# Fitting a nanobody to a GrpB family protein

The site on this GrpB family protein poses a mixed chemical problem. Aromatic rings and small hydrophobic groups lie among charges of both signs, spread over helix, strand and loop. A binder must cover the nonpolar patches while compensating any polar group it takes out of water.

Target sequence: MGSKAVEVMPYDESWRQDFEEICCELKTALGKLALRIEHVGSTSVKGLSAKPVIDIDVVIKDYTVFDEVITALENRGYYYEGDLGIPEREAFGYVGREHLMKHHLYVCPENSRELKRHLLFRDHLRSHPEDAAEYSRIKEEGAALYPEDMDSYIKHKSPFIEKIYKEIGI

Starting nanobody: QVQLQESGGGLVQAGGSLRLSCAASGTLVEILNVGWYRQAPGKERELVAGISFRGITYYADSVKSRFTISRDNAKNTVYLQMNSLKPEDTAVYYCAAALRGESGAAYWGQGTQVTVSS

Computed backbone of the complex, before any changes:
Amino acid sequence: MGSKAVEVMPYDESWRQDFEEICCELKTALGKLALRIEHVGSTSVKGLSAKPVIDIDVVIKDYTVFDEVITALENRGYYYEGDLGIPEREAFGYVGREHLMKHHLYVCPENSRELKRHLLFRDHLRSHPEDAAEYSRIKEEGAALYPEDMDSYIKHKSPFIEKIYKEIGI
Amino acid sequence: QVQLQESGGGLVQAGGSLRLSCAASGTLVEILNVGWYRQAPGKERELVAGISFRGITYYADSVKSRFTISRDNAKNTVYLQMNSLKPEDTAVYYCAAALRGESGAAYWGQGTQVTVSS
């Protein structure tokens, strides 16, 4: 068993500034290659309990610029890791970068289905505080029930996520 | 889980060389991204070199051309060759690693002291 504890904390207002700091560095590295840089995932929703990790989708035109994107990010100490089994969501890892909050970096072409899913889920929760509150409760419950069991924690959350996907048509 | 063990630190005169080793054991160690950090007294810890599971390397400007990071996948070991050492390189050196798909350092070694005397 790894040492991965389930980590959930109340929404932290500083996460907005943390995202902006990461975004600034990414804009410097990518310039016009990045059409947009989106804060996604639970830390992008005010009031939502979350693992303290900033999830980021960099939006690019399409794969014609992707080799340049890889080069620009690798020159800043990120590593291309492939899509990790999720089409049109390209993952970049790193080791350290302790001047920035922990983040997951993804690159998606503008027409990516995964990008659309991330944005629709985020936008739904931002505009439906009752769903965000219920999701917080479910996460906190799962973390209490399964504090050392990431698989069971993920399974605990899945029905809610699927319910929201159905409600928003994705 | 992943465990990291550093070795190879010590005392060396300015202009000399040392080779640090970071041996990884545990599950999925072949897909680790590995970085070497250093922390001098009174300073914040800084990333000096990194190597991805595919072998892509990164170097801080302060060590570029003097340090070389490499990996031996048969031994699950990452090396930091440090040449032309300066007193400013004196620090505790830490190996840090993350699994592919899990960004940031998730595993840390205990650290090994490097002291460069003038």
């Amino acid at each position: 068993m790894g040492s991965k504890a389930v980590e959930v904390m109340p929404y932290d207002e500083s996460w907005r500034q943390d995202f902006e700091e990461i975004c600034c560095e990414l804009k410097t590295a990518l310039g016009k290659l990045a059409l947009r840089i989106e804060h996604v995932g639970s830390t992008s929703v005010k009031g939502l309990s979350a693992k303290p990790v900033i999830d980021i989708d960099v939006v690019i035109k399409d794969y014609t610029v992707f080799d340049e994107v890889i080069t620009a990010l690798e020159n800043r100490g990120y590593y291309y890791e492939g899509d990790l089994g999720i089409p049109e969501r390209e993952a970049f890892g790193y080791v350290g970068r302790e001047h920035l909050m922990k983040h997951h970096l993804y690159v998606c072409p503008e027409n990516s289905r995964e990008l659309k899913r991330h944005l629709l889920f985020r936008d739904h929760l931002r505009s439906h505080p009752e769903d965000a509150a219920e999701y917080s409760r479910i996460k906190e419950e799962g973390a209490a029930l399964y504090p050392e069991d990431m698989d069971s924690y993920i399974k605990h959350k899945s029905p809610f996520i699927e319910k929201i996907y159905k409600e928003i048509g994705i | 889980q992943v465990q990291l063990q550093e070795s190879g630190g010590g005392l060396v005169q300015a202009g000399g060389s040392l080779r640090l080793s970071c041996a990884a054991s545990g599950t999925l160690v072949e897909i680790l991204n590995v970085g070497w950090y250093r922390q001098a007294p009174g300073k914040e810890r800084e990333l000096v070199a990194g190597i991805s599971f595919r072998g892509i390397t990164y170097y801080a400007d302060s060590v570029k051309s003097r340090f070389t990071i490499s990996r031996d996948n048969a031994k699950n070991t990452v090396y930091l060759q440090m040449n032309s050492l300066k007193p400013e390189d004196t620090a505790v050196y830490y190996c840090a690693a993350a699994l592919r798909g899990e960004s940031g350092a998730a595993y840390w070694g205990q650290g090994t002291q490097v002291t460069v005397s003038s």

All structures and binding changes here are computed predictions, not laboratory observations. Numbering runs sequentially along each chain rather than following an antibody scheme. Each candidate adds one mutation to the template, the best design so far. The first template is the starting nanobody, which has no reliable predicted placement on the target.

## Glu102Trp

Q: If the binder carries Glu102Trp, does its predicted binding get stronger?

A: No, it is predicted to weaken. This CDR3 mutation trades an acid for a large aromatic ring. Neither version docks convincingly, so no contacts explain the loss.

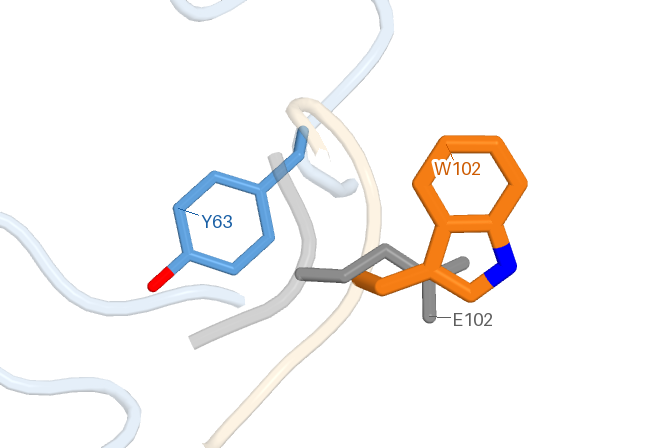
Glu102Trp near target Tyr63, with the old binder laid onto the new pose, the old side chain gray, the new one orange and target residues blue. The close-ups each come from a single predicted structure, whose polar contacts are dashed; the description keeps to bonds found in a majority of the models.

## Gly101Tyr

Q: True or false: Gly101Tyr costs the binder some predicted binding.

A: True, modelled binding drops. Tyrosine adds bulk to CDR3 and restricts a backbone that glycine leaves flexible. Either might matter, but placement is uncertain before and after.

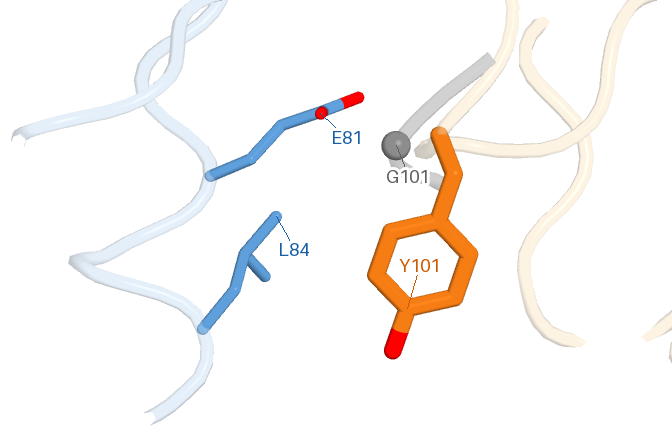
Gly101Tyr with target Glu81 and Leu84.

## Arg100Asn

Q: If we make Arg100Asn, do we lose predicted affinity?

A: Yes, predicted affinity falls. A long, positive CDR3 side chain becomes short, neutral and polar. The binder still finds no dependable position, leaving the cause unclear.

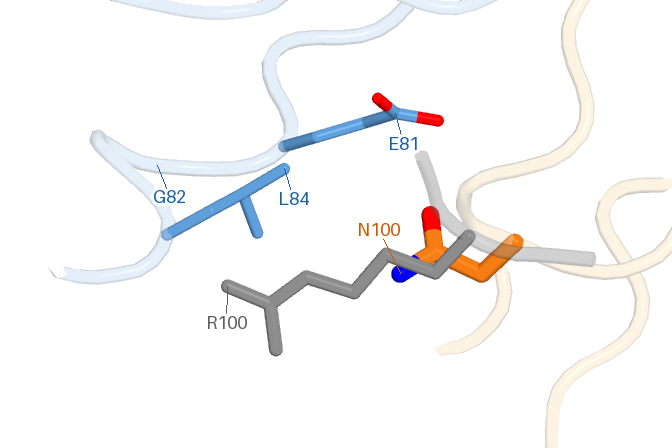
Arg100Asn with target Glu81, Gly82 and Leu84.

## Arg100Val

Q: Claim: the Arg100Val candidate is a better predicted binder than the template. Agree or disagree?

A: Agree, it is expected to bind better. The binder now has a credible pose, with Val100 resting against target Glu81 on a strand. Asparagine also shortens the side chain and removes the charge, so valine's nonpolar, branched shape probably matters, perhaps by fitting against the glutamate's carbon atoms. Arg100Val joins the template.

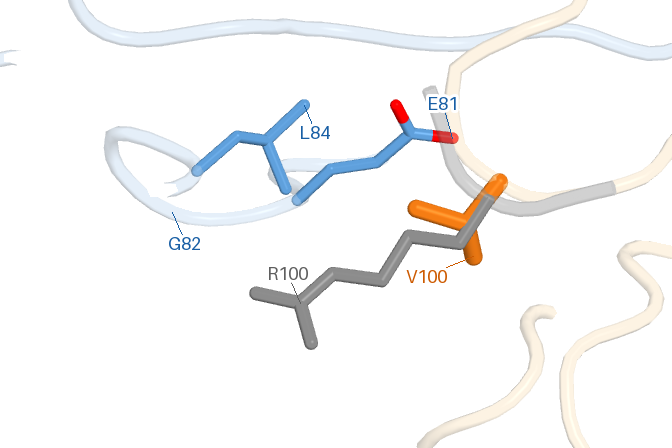
Arg100Val with target Glu81, Gly82 and Leu84.

## Gly50Leu

Q: With Gly50Leu, would the binder be predicted to hold the target more tightly?

A: No, modelled binding weakens sharply. Gly50 in CDR2 only grazes target Tyr79, and with leucine the docking becomes unreliable. What looks like spare room beside the ring may be too narrow for this side chain.

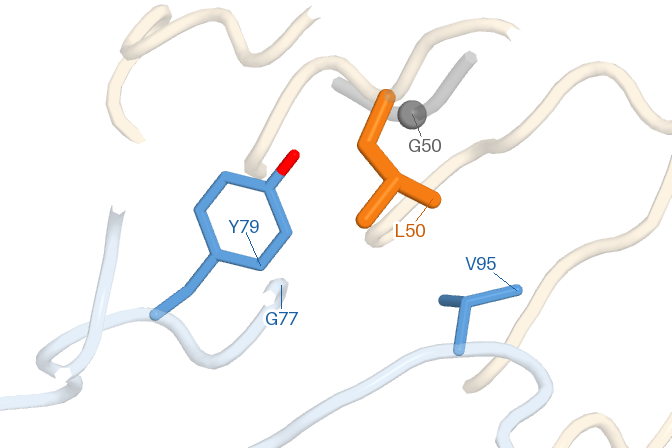
Gly50Leu with target Gly77, Tyr79 and Val95.

## Ala97Val

Q: True or false: Ala97Val gives up some of the binder's predicted binding.

A: True, the predicted loss is large. Ala97, at the base of CDR3, brushes target Val95. Valine might seem a natural hydrophobic partner, yet the candidate has no settled placement. Its two extra methyl groups may crowd the interface or the loop's own base.

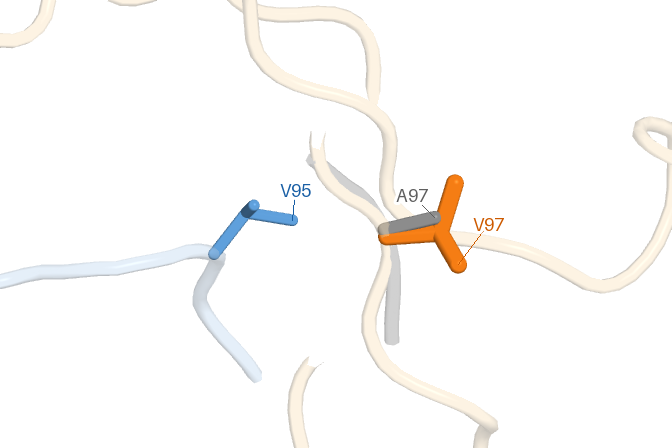
Ala97Val with target Val95, the variant laid onto the earlier design's pose.

## Ile56Pro

Q: Does making Ile56Pro lower the computed affinity?

A: Yes, computed affinity falls steeply. Ile56 in CDR2 lies against Glu74 on a target helix, whereas the proline candidate cannot be placed with confidence. Proline has less reach, lacks a backbone NH and constrains the chain, so both packing and loop shape could suffer.

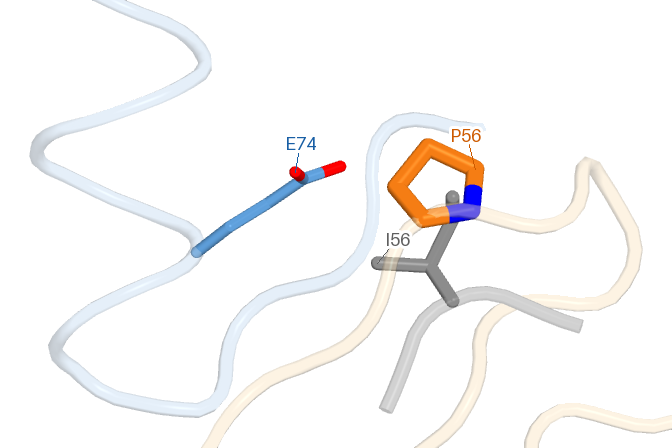
Ile56Pro with target Glu74.

## Asn33Phe

Q: Claim: Asn33Phe improves on the template's predicted binding. Agree or disagree?

A: Disagree; it is predicted to bind far worse. Asn33 in CDR1 does two jobs, packing against target Tyr79 and hydrogen bonding to target Glu81. Phenylalanine is bulkier and its ring cannot donate that bond, which may be why no trustworthy pose remains.

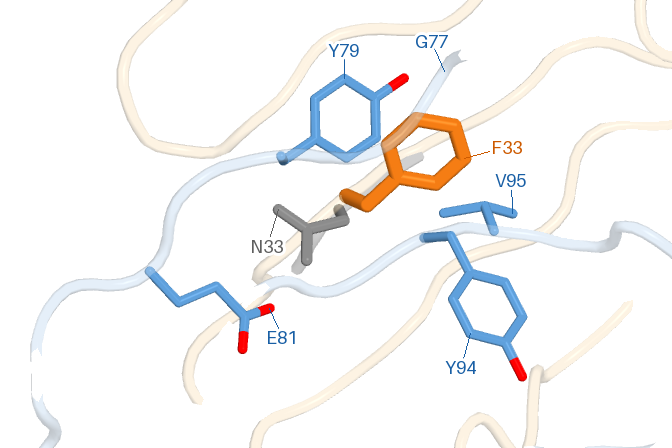
Asn33Phe with target Gly77, Tyr79, Glu81, Tyr94 and Val95, the variant laid onto the earlier design's pose.

## Gly104Leu

Q: If the binder carries Gly104Leu, is its binding expected to strengthen?

A: No, it is expected to weaken greatly. Gly104 in CDR3 makes a backbone-to-backbone hydrogen bond with target Tyr94, but with leucine the binder's position is uncertain. A purely hydrophobic side chain may be a poor match for the nearby polar target residues Lys102 and His104.

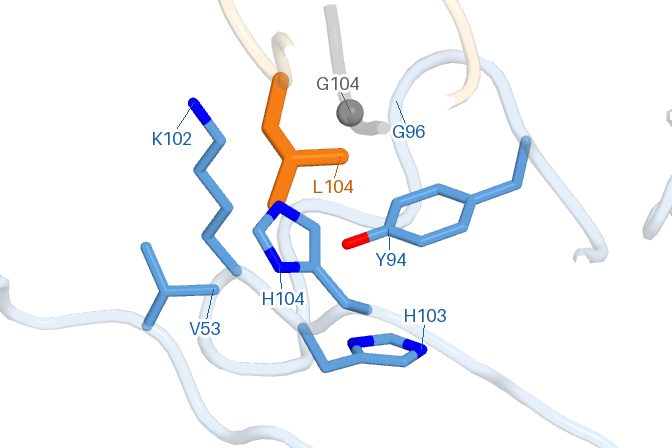
Gly104Leu with target Val53, Tyr94, Gly96, Lys102, His103 and His104, the variant laid onto the earlier design's pose.

## Tyr58Trp

Q: True or false: Tyr58Trp costs the binder part of its modelled binding.

A: False; it gains modelled binding. Tyr58 in CDR2 lies across target Asn75, Arg76 and Gly77, where a helix ends. Tryptophan keeps the Gly77 packing, gives up the Arg76 contact and hydrogen bonds to the backbone of Asn75. Helix ends often expose carbonyl oxygens, so an indole NH plausibly suits this spot. The template now carries Arg100Val and Tyr58Trp.

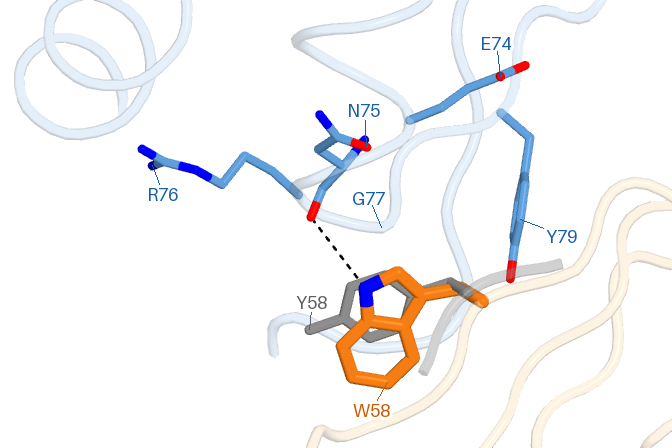
Tyr58Trp with target Glu74, Asn75, Arg76, Gly77 and Tyr79.

## Gly50Val

Q: If we make Gly50Val, is predicted affinity lost?

A: Yes, predicted affinity drops heavily. Glycine's light contact with target Tyr79 again gives way to uncertain docking. Valine is smaller than leucine yet also fares badly, suggesting that this CDR2 position has very little room or needs glycine's flexibility.

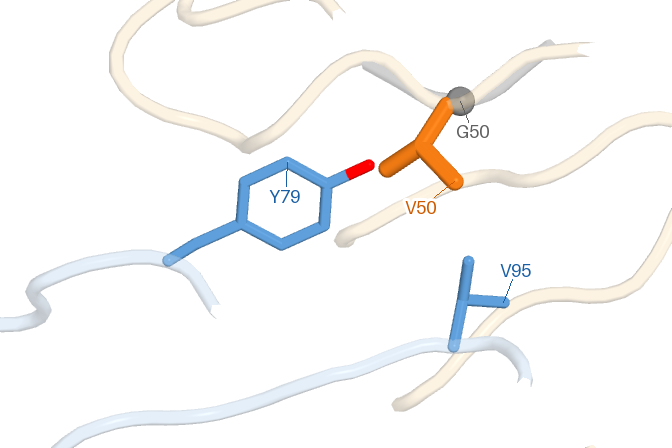
Gly50Val with target Tyr79 and Val95.

## Arg54Leu

Q: Claim: the Arg54Leu candidate is expected to outbind the template. Agree or disagree?

A: Disagree; its expected binding is much worse. Arg54 in CDR2 only skims target Tyr80, Glu81 and Gly82, yet leucine leaves no convincing pose. Such faint contacts hardly explain the loss, though arginine's positive charge and hydrogen-bond donors may suit this acidic stretch of strand.

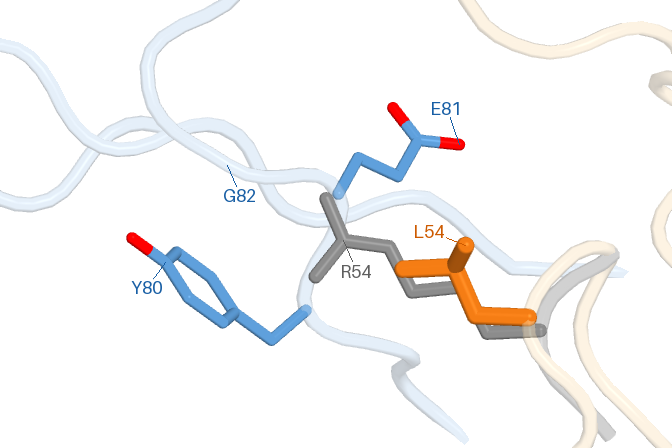
Arg54Leu with target Tyr80, Glu81 and Gly82.

## Ser52Phe

Q: Would carrying Ser52Phe strengthen the binder's computed binding?

A: No, computed binding becomes far weaker. Ser52 in CDR2 sits against target Tyr79. Phenylalanine could in principle stack with that ring, but the candidate does not dock reliably. A space that serine already fills is probably too small for it.

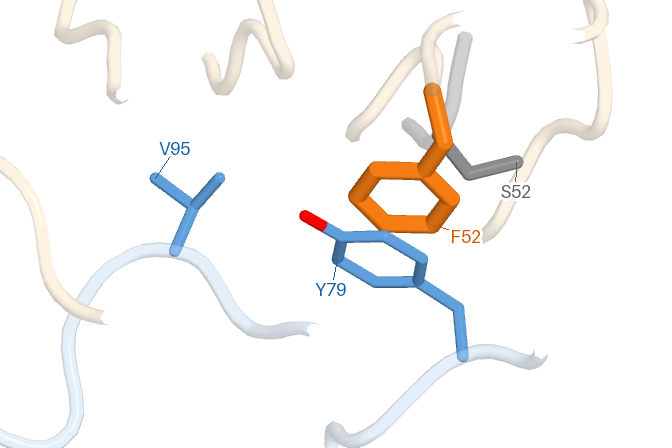
Ser52Phe with target Tyr79 and Val95.

## Asn33Arg

Q: True or false: Asn33Arg sacrifices some predicted binding.

A: True, predicted binding declines. Arginine might be expected to pair with target Glu81. Instead the binder adopts a different pose, and asparagine's contacts with Tyr79 and Glu81 are replaced by glancing ones with target Tyr165 and Ile170. Taken with phenylalanine, this suggests that the CDR1 position needs a compact polar group.

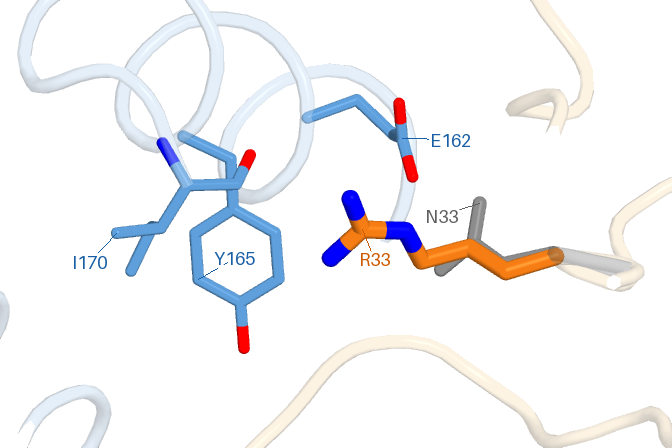
Asn33Arg with target Glu162, Tyr165 and Ile170, the old binder laid onto the new pose.

## Gly104Asp

Q: If we make Gly104Asp, does modelled affinity fall?

A: No, modelled affinity rises greatly. In this template, Gly104 makes only slight contact with target Tyr94. Aspartate forms a salt bridge with target Lys51, hydrogen bonds to target His104 and packs against target Val53, Lys102 and His104. Its backbone also hydrogen bonds to Lys102. Leucine is similar in size but loses ground on the earlier template, so the gain probably reflects a negative charge meeting a basic patch.

Other contacts shift too. Binder Ser103 gains a hydrogen bond to the backbone of target Tyr94, and binder Trp108 settles against target Glu98. Binder Tyr37 exchanges a hydrogen bond to the backbone of target Gly96 for one to that of Arg97. Gly104Asp is carried forward.

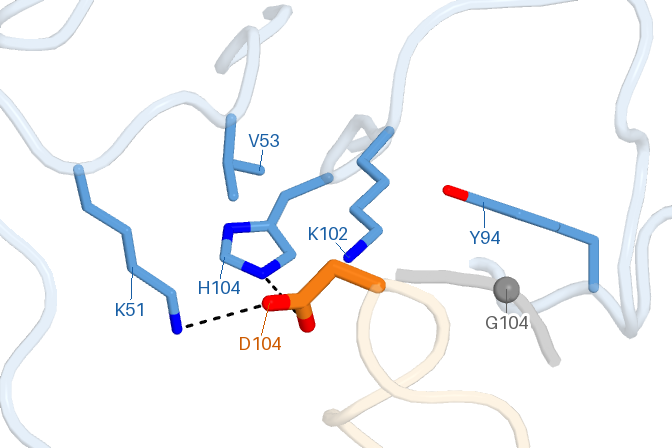
Gly104Asp with target Lys51, Val53, Tyr94, Lys102 and His104, the old binder laid onto the new pose.

## The resulting design

The best design overall combines Arg100Val, Tyr58Trp and Gly104Asp. It is predicted to bind far better than the starting nanobody, with a confidently modelled interface.

Final sequence: QVQLQESGGGLVQAGGSLRLSCAASGTLVEILNVGWYRQAPGKERELVAGISFRGITWYADSVKSRFTISRDNAKNTVYLQMNSLKPEDTAVYYCAAALVGESDAAYWGQGTQVTVSS

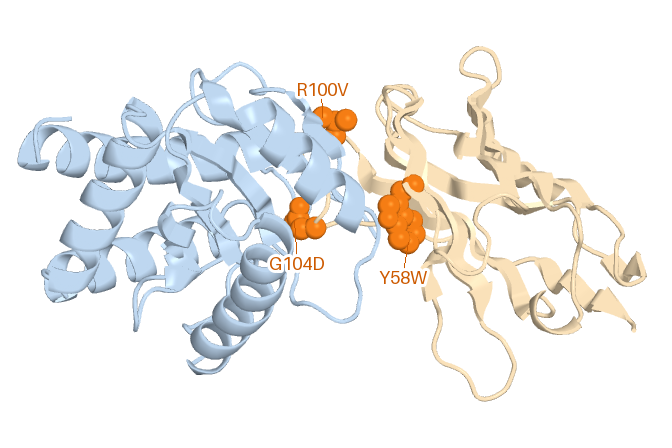
The whole final complex, with the target pale blue, the binder pale orange and side chains that differ from the start as orange spheres.

## What this target wants

The predictions favor an acid at binder position 104, facing target Lys51, Lys102 and His104, and a compact nonpolar side chain at 100 against target Glu81. At the target's helix end, they favor an aromatic hydrogen-bond donor at binder position 58, with Ile56 kept against target Glu74.

Around target Tyr79, small residues fare best: binder Asn33, Gly50 and Ser52. Target Glu81 is another hub, hydrogen bonded by binder Asn33 and the Gly101 backbone and flanked by binder Phe53. Binder Arg54 bonds to the backbone of target Tyr80. Along the target loop from Tyr94 to Glu98, binder Ser103 and framework Tyr37 bond to the backbone, while framework Arg45 forms a salt bridge with Glu98 and Trp108 packs against it. Of these loop contacts, none is tested by mutating the binder residue involved.

The predictions disfavor added bulk at binder positions 33, 50, 52, 97, 101 and 102, proline at 56, asparagine at 100, and leucine at 54 or 104. On this surface, a faint contact is a poor guide to spare room, and the predictions favor matching each side chain to its polar or charged neighbors over simply making it larger.